# Shaping a minibinder against a Ketobacter DUF3015 protein

The surface we set out to cover, on a DUF3015 domain-containing protein from an unclassified Ketobacter, was mostly helical, with nonpolar side chains flanked by charges and loops. Our binder had 85 residues. Nothing was measured: every structure and outcome came from prediction.

Target sequence: MKLIVCTLLTCFIIGCSTSNPTIESIESQISKKGSRAYLDELAANHNLLTENIDILQTGLNKGDPDAFSVAGQLRTVSDAGMSTTLNFMVARSIPYQPKMAMGTVDNGFELAGICNVPFVEASKKTVDEFISSAMVALDSEVSNGSELAAECKAIFEGRIANLLK

Starting binder: MSKELSAELDKAFFTFLFSGMNEESVEDLIDSIKEALLKYGKDEEALNRIIASAQFAIFAFGVSGDIYELLRERKKKLYKELFEQ

Here is the predicted structure of the unmutated complex.
Amino acid sequence: MKLIVCTLLTCFIIGCSTSNPTIESIESQISKKGSRAYLDELAANHNLLTENIDILQTGLNKGDPDAFSVAGQLRTVSDAGMSTTLNFMVARSIPYQPKMAMGTVDNGFELAGICNVPFVEASKKTVDEFISSAMVALDSEVSNGSELAAECKAIFEGRIANLLK
Amino acid sequence: MSKELSAELDKAFFTFLFSGMNEESVEDLIDSIKEALLKYGKDEEALNRIIASAQFAIFAFGVSGDIYELLRERKKKLYKELFEQ
């Protein structure tokens, strides 16, 4: 096989490892340019936004404290679609990390924003599966004495009741 | 940006989001932003911020690139109307 194959393989390995976003790389970008400038950059580039949001969501679902710190830093400078997206990302983490999700109220989030069905247009199956898993996770935190989880559960219950009307 | 303007722009965005982020809702969003800016002050930074936030949501929720481009074009026209002769 020719030099072209070896060059392509070497470039692929080196290039991919230096260009892949991580929570650490997101933190670095925020530190260098500021949280709002970082978000504005994502708003201008679909692929960049998708990659960074996927990394951040994965970190939230895994309970990575650095992911929750990043989400808080971004939330404090967000409005409209940026704040909605971040609220929905924390909401989607509730089934996996209910304690850390509740803790985001100390990081610029509000229960009214995160205790929500975090989809714009999703199938009934997707919505029902989310609600079921989120309520199970919140019930566990209520049993552990969390007043925030109890309040979040009440907000969900009120919203679910309104959807059935 | 004033709290009143911010609240009105957020309301306009939520209407856009839950109306399905289609062509008609882009036009309604632009009209609502214009009304808010005329009522509470022609704040250039507020216009740039709300449009960037709406474009962020278009990408984050997987809406068509055609809607993104329409919003960009309408923002340019609104900017000229409000801030240029």
């Amino acid at each position: 096989m020719k030099l072209i194959v070896c060059t392509l393989l070497t470039c692929f390995i080196i290039g991919c490892s230096t260009s892949n976003p991580t929570i650490e790389s997101i933190e670095s970008q925020i530190s260098k340019k500021g949280s709002r400038a970082y978000l504005d950059e994502l708003a201008a580039n679909h692929n960049l936004l998708t990659e960074n949001i996927d990394i951040l969501q994965t970190g939230l679902n895994k309970g990575d404290p650095d992911a929750f710190s990043v989400a808080g830093q971004l939330r404090t400078v967000s409005d409209a679609g940026m704040s909605t997206t971040l609220n929905f990302m924390v909401a989607r983490s509730i089934p996996y990390q209910p304690k850390m999700a509740m803790g985001t109220v100390d990081n610029g989030f509000e229960l009214a924003g995160i205790c929500n069905v975090p989809f714009v247009e999703a199938s009934k199956k997707t919505v029902d599966e989310f609600i079921s898993s989120a309520m199970v996770a919140l019930d566990s935190e209520v049993s552990n004495g969390s007043e925030l989880a109890a309040e979040c559960k009440a907000i969900f219950e009120g919203r679910i009741a309104n959807l059935l009307k | 940006m004033s709290k009143e303007l911010s609240a009105e722009l957020d309301k306009a965005f939520f209407t856009f989001l839950f109306s399905g982020m289609n062509e008609e809702s882009v036009e309604d969003l632009i009209d609502s932003i214009k009304e808010a800016l005329l009522k509470y002050g022609k704040d250039e930074e507020a216009l740039n911020r709300i449009i960037a936030s709406a474009q962020f949501a278009i990408f984050a929720f997987g809406v068509s690139g055609d809607i993104y481009e329409l919003l960009r074009e309408r923002k340019k026209k609104l900017y000229k109307e409000l801030f240029e002769q």

Initially, the binder's third helix set Phe56 among target Leu39, Leu42, Ala43, Leu49, Ile53, Met82 and Thr85, while its first helix lay across Ala80, Gly81 and Val120. Each mutant was built on the running best and compared with it.

## 1. I50V, F56Y, F61A

With I50V, F56Y and F61A, the binder came out far behind in the prediction. No reliable pose emerged. Alanine gave up the ring that had met target Phe88 and Val120, but no single mutation could be blamed.

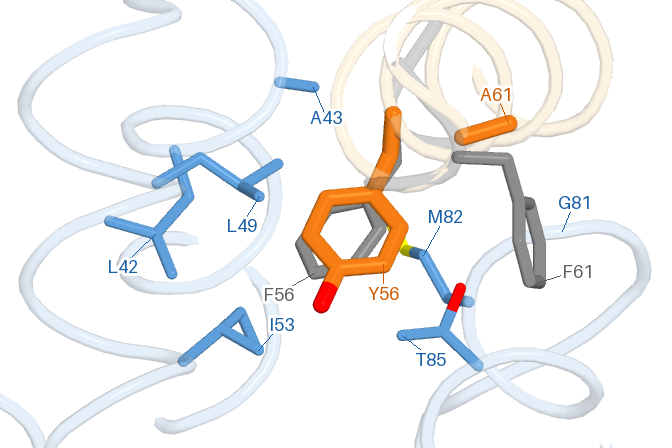
F56Y and F61A laid onto the earlier pose near target Leu49, Met82 and Thr85, with old side chains gray, new ones orange and target residues blue. Each close-up shows one of several predicted models, with close polar atoms joined by dashes; the discussion ignores those that don't recur across predictions.

## 2. L17F

L17F, in the first helix, outperformed the start in silico by a wide margin. Leucine had reached only target Val120; phenylalanine also reached Thr84 and Phe88. The larger ring probably covered this largely nonpolar patch better, and the mutant became the running best.

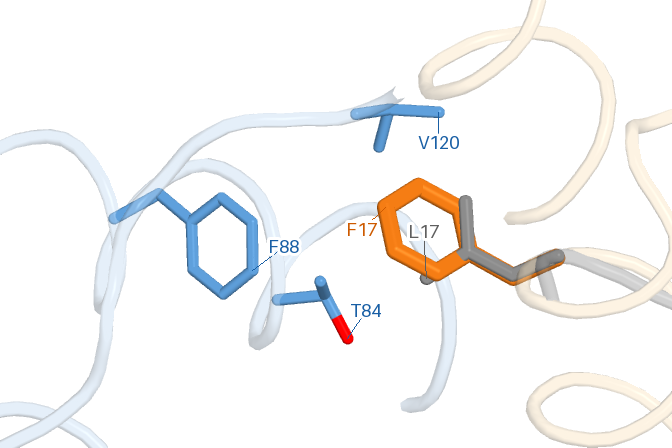
L17F beside target Thr84, Phe88 and Val120.

## 3. A52R, F59V, G65K

Together, A52R, F59V and G65K came out ahead in the prediction. Where alanine had made only glancing contact, binder Arg52 formed a salt bridge with target Asp40 and lay along Leu39 and Ala43. Val59 kept target Leu49 and traded Ala43, Asn45 and His46 for Thr50 and Ile53, while the binder's Lys65 picked up His46. All three were carried forward, their individual contributions unknown.

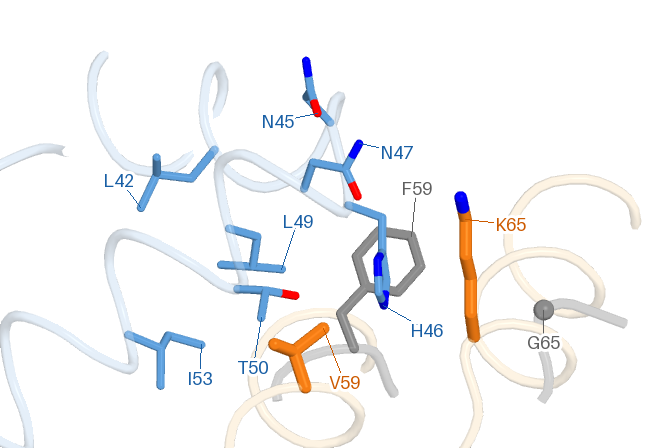
F59V and G65K near target His46, Leu49, Thr50 and Ile53.

## 4. F13W, S53D, R72M

The mutant carrying F13W, S53D and R72M underperformed badly in silico. It could not be placed with confidence. Tryptophan may have crowded target Gly81, and methionine could not replace arginine's hydrogen bond to the target's Ala44 backbone, but the cause stayed unresolved.

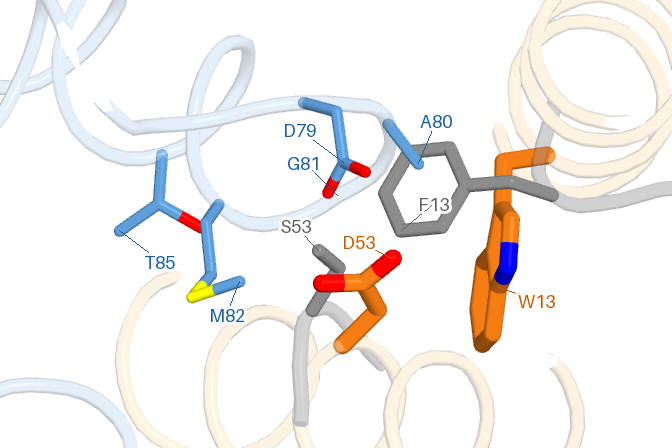
S53D and F13W near target Asp79, Ala80 and Gly81.

## 5. F13Q, R52Q

F13Q with R52Q came out level in the prediction. Binder Gln13 stayed against target Gly81 and hydrogen-bonded to Asp79; Gln52 exchanged the salt bridge for hydrogen bonds to target Arg36 and Asp40. Neutral polar groups apparently served about as well, and the running best stood.

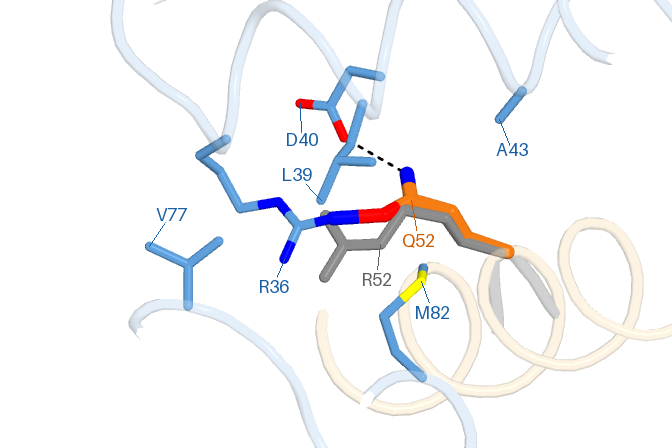
R52Q near target Arg36, Leu39 and Asp40.

## 6. M21L

On its own, M21L underperformed in silico and was dropped. This loop residue went from brushing target Val120 to resting against it, while binder Arg52 lost touch with target Leu39. Branched leucine may have fitted less easily than flexible methionine, though the contacts offered no clear explanation.

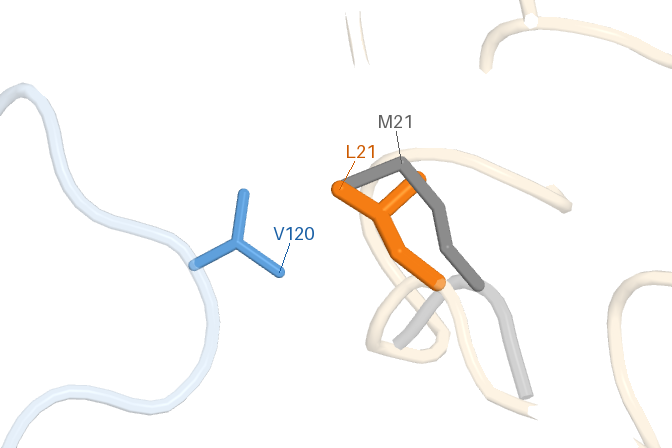
M21L beside target Val120.

## 7. F61N, V63K

F61N and V63K put the binder ahead in the prediction, and both were kept. Binder Phe61 had touched target Thr85, Phe88, Arg92, Phe119 and Val120; asparagine instead hydrogen-bonded to Arg92. Lys63, in a binder loop, grazed target Val120 and Glu121, which valine had not steadily reached. Polar groups may have suited this charged rim.

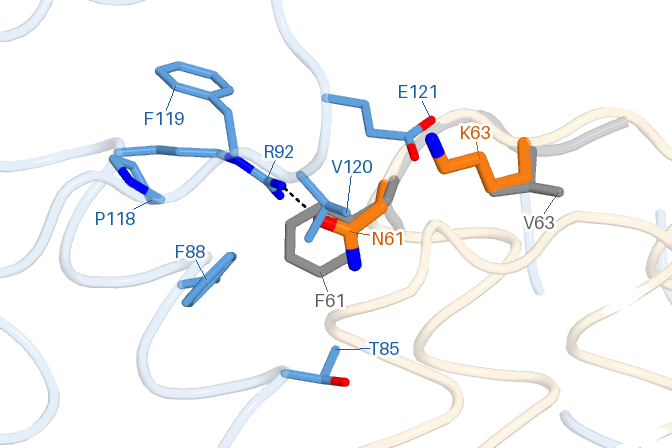
F61N and V63K near target Phe88, Arg92, Val120 and Glu121.

## 8. R52V, Y68M

R52V plus Y68M performed about the same in silico, so neither was adopted. Binder Val52 lost the salt bridge but still touched target Leu39 and Ala43. Met68 stayed against target His46 without tyrosine's hydrogen bonds to the backbone. New bonds from binder Gln55 and Arg72 to the target's Ala43 backbone may have compensated.

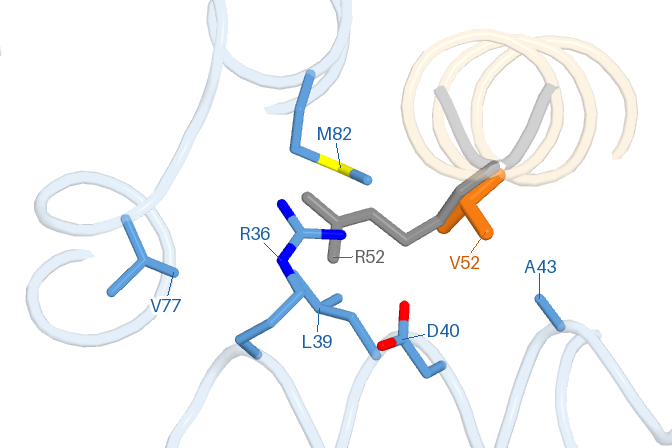
R52V near target Leu39, Asp40 and Ala43.

## 9. M21L, A60G

Pairing M21L with A60G left the binder behind in the prediction. Position 21 still met target Val120, but glycine lost alanine's contact with Ile53, and binder Asn61 lost its bond to target Arg92. Glycine can loosen a helix, although M21L had already underperformed alone.

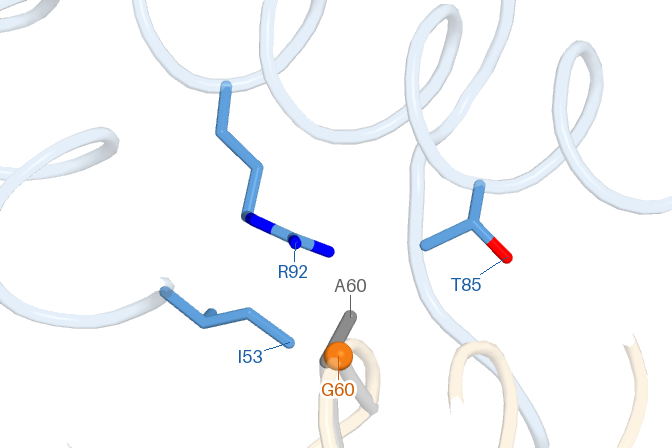
A60G near target Ile53, Thr85 and Arg92.

## 10. S53D, F56Y

S53D and F56Y outperformed the running best in silico and were carried forward. Binder Tyr56 kept phenylalanine's nonpolar neighbours and added a hydrogen bond to the target's Leu39 backbone. Asp53 gave up serine's bond to target Asp79, leaving like charges close, but gained Met82. Binder Arg52 now bridged to Asp79 too, perhaps easing that repulsion. Both mutations had appeared in mutants that fell far behind, so context evidently mattered.

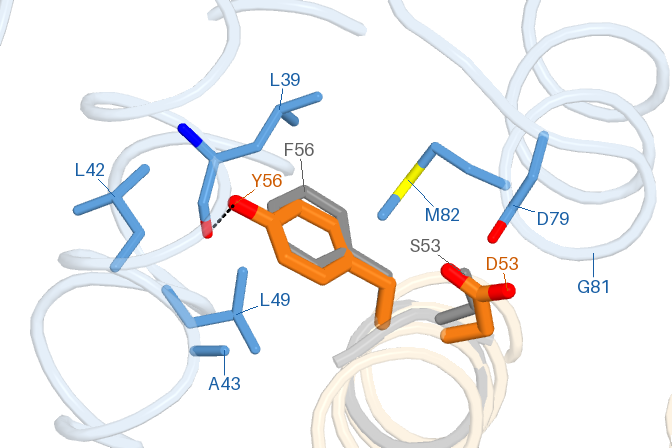
F56Y and S53D near target Leu39, Asp79 and Met82.

## 11. R49K, R72G

For R49K with R72G, the prediction was a tie, and the running best stayed. Binder Lys49 kept target Asp79 and no longer crowded the like-charged Arg36, while Gly72 lost the hydrogen bond to the target's Ala44 backbone. Either both changes mattered little or they cancelled.

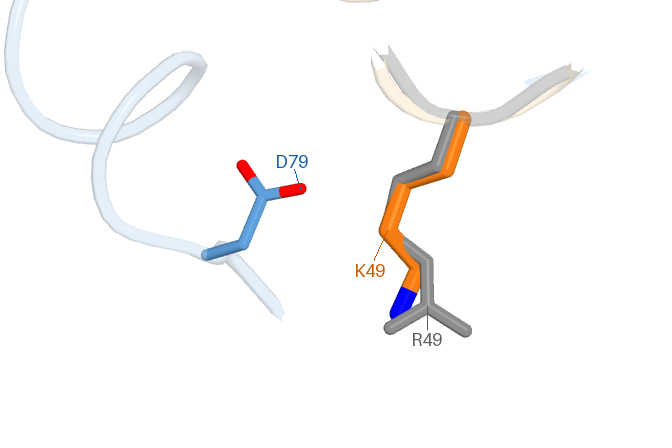
R49K beside target Asp79.

## 12. F17H, A57Q

F17H and A57Q came out far behind in the prediction, with no dependable pose. Histidine brought polarity to a position facing target Phe88 and Val120, and glutamine added bulk near Thr85. Either could have disturbed the fit.

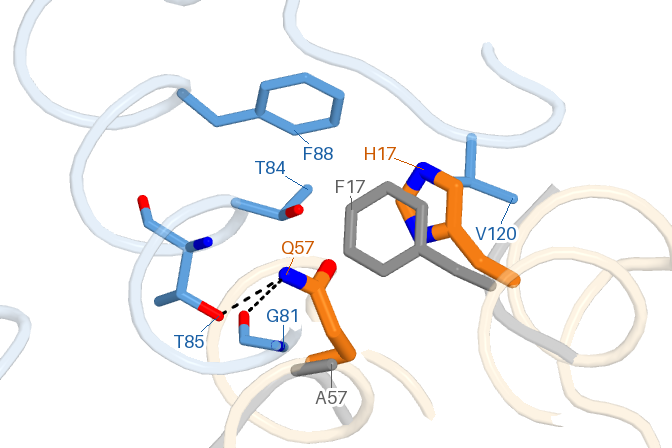
F17H and A57Q near target Thr85, Phe88 and Val120.

## 13. F17I, R52K

Combining F17I with R52K made the binder underperform severely in silico. Binder Ile17 retained only target Phe88, losing Thr84 and Val120. Lys52 still bridged to target Asp40 but lost Asp79, Leu39 and Met82. Chemically similar replacements apparently lacked the reach of the residues they displaced.

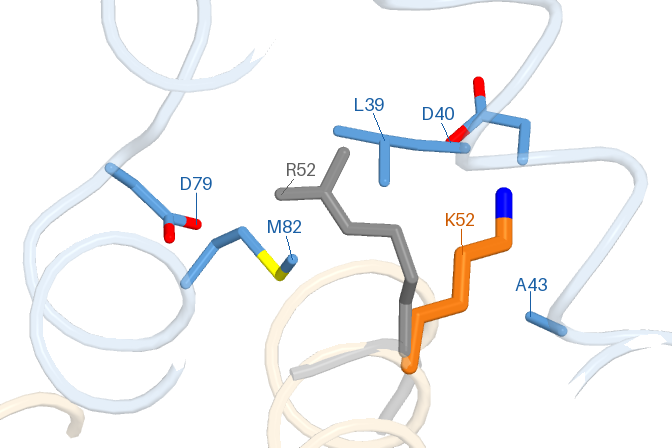
R52K near target Leu39, Asp40, Asp79 and Met82.

## 14. V59F, Y68Q

In the prediction, V59F with Y68Q finished far behind, and its placement was uncertain. Phenylalanine had been accommodated at binder position 59 earlier, but might no longer have fitted by target Leu49, Thr50 and Ile53. Glutamine also removed the ring that had lain against target His46.

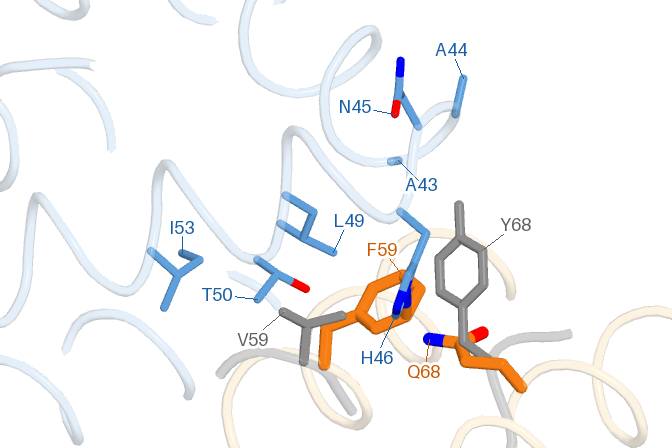
V59F and Y68Q near target His46, Leu49 and Ile53.

## 15. D10G, R52G

D10G and R52G underperformed in silico. Binder Asp10 had only skimmed target Ala80, whereas removing Arg52 cost the salt bridges to target Asp40 and Asp79 and most nearby packing. That looked the likelier cause, though glycines could also have weakened both helices.

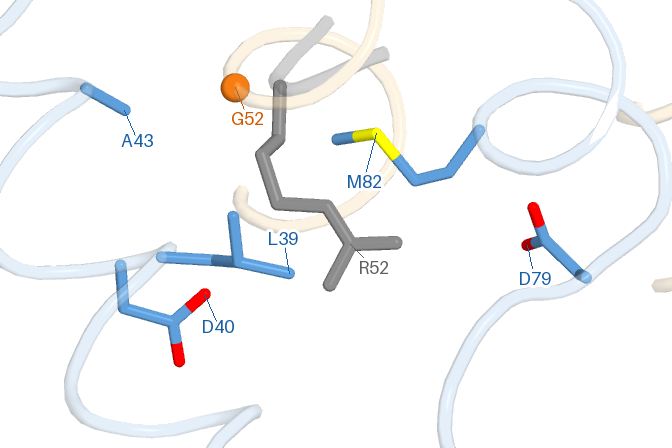
R52G near target Asp40, Ala43 and Asp79.

## 16. F17W, G20L

With F17W and G20L, the binder dropped far behind in the prediction. No convincing complex formed. Tryptophan may have been too large for the patch at target Thr84, Phe88 and Val120, or leucine may have strained the binder's loop where glycine had sat.

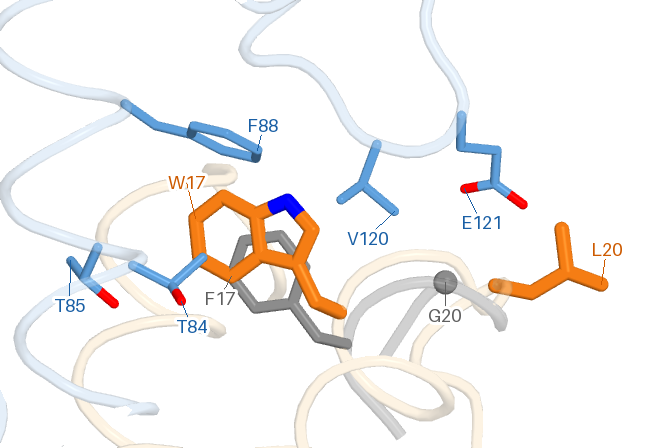
F17W and G20L near target Phe88, Val120 and Glu121.

## 17. S19H, D53Y, Y56V

The trio S19H, D53Y and Y56V underperformed in silico. Binder His19, like serine, only grazed target Glu121. Tyr53 lay against target Asp79, Gly81 and Met82, but binder Arg52 lost its bridge to Asp79. Val56 kept just target Leu49 and Met82 and lost the bond to Leu39, probably leaving the pocket underfilled.

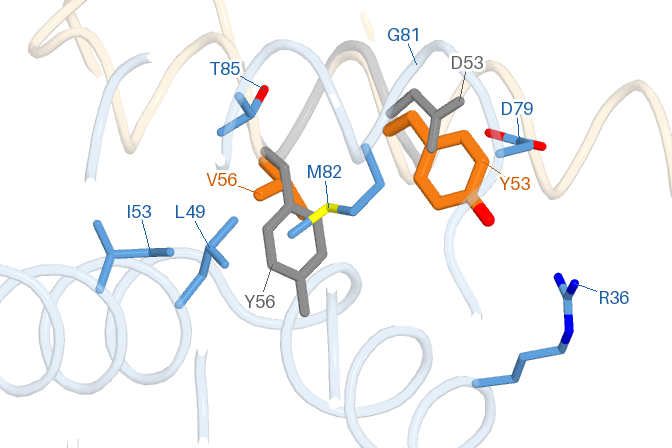
Y56V and D53Y near target Leu49, Asp79 and Met82.

## 18. F17H, G20K, M21F

F17H, G20K and M21F came out behind by a large margin in the prediction. Binder His17 held target Thr84 and Phe88 but lost Val120; Lys20 only brushed Glu121, and Phe21 met Val120 as methionine had. Again a poor result accompanied the loss of binder Phe17, though that change was never isolated.

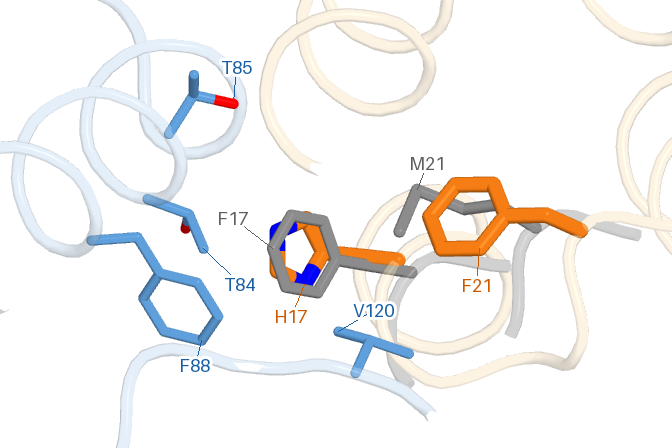
F17H and M21F near target Thr84, Phe88 and Val120.

## What this target wanted

The overall best was mutant 10, carrying L17F, A52R, S53D, F56Y, F59V, F61N, V63K and G65K. It came out far ahead of the start in the prediction, with a confidently modelled interface.

Final binder: MSKELSAELDKAFFTFFFSGMNEESVEDLIDSIKEALLKYGKDEEALNRIIRDAQYAIVANGKSKDIYELLRERKKKLYKELFEQ

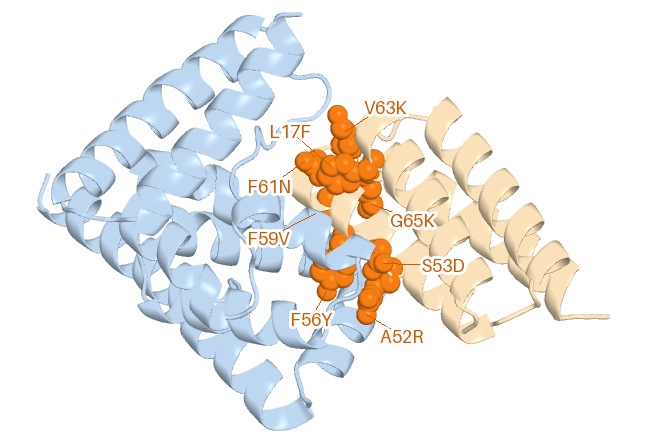
The final complex, with the target pale blue, the binder pale orange and side chains differing from the start as orange spheres.

The predictions favored two aromatic anchors on the binder. Phe17, spanning target Thr84, Phe88 and Val120, had the most direct support. Tyr56 filled the pocket around target Leu39, Leu49 and Met82 while bonding to the backbone. Beside it, binder Val59 and Ala60 supplied compact nonpolar contacts with target Ile53.

Around those anchors, the predictions favored binder Arg52 reaching target Asp40 and Asp79, Asn61 bonding to target Arg92, and Lys65 and Tyr68 against target His46. These arrived in groups or were there from the start, so their separate worth remained uncertain. Binder Asp53 was acceptable beside target Asp79 with Arg52 and Tyr56 present, and glutamine or valine had been tolerated at position 52 before Asp53 was adopted.

The predictions argued against leucine at binder position 21 and, on evidence from combined mutations, against replacing Phe17, shrinking position 56, or putting glycine into the contacting stretch of the third helix.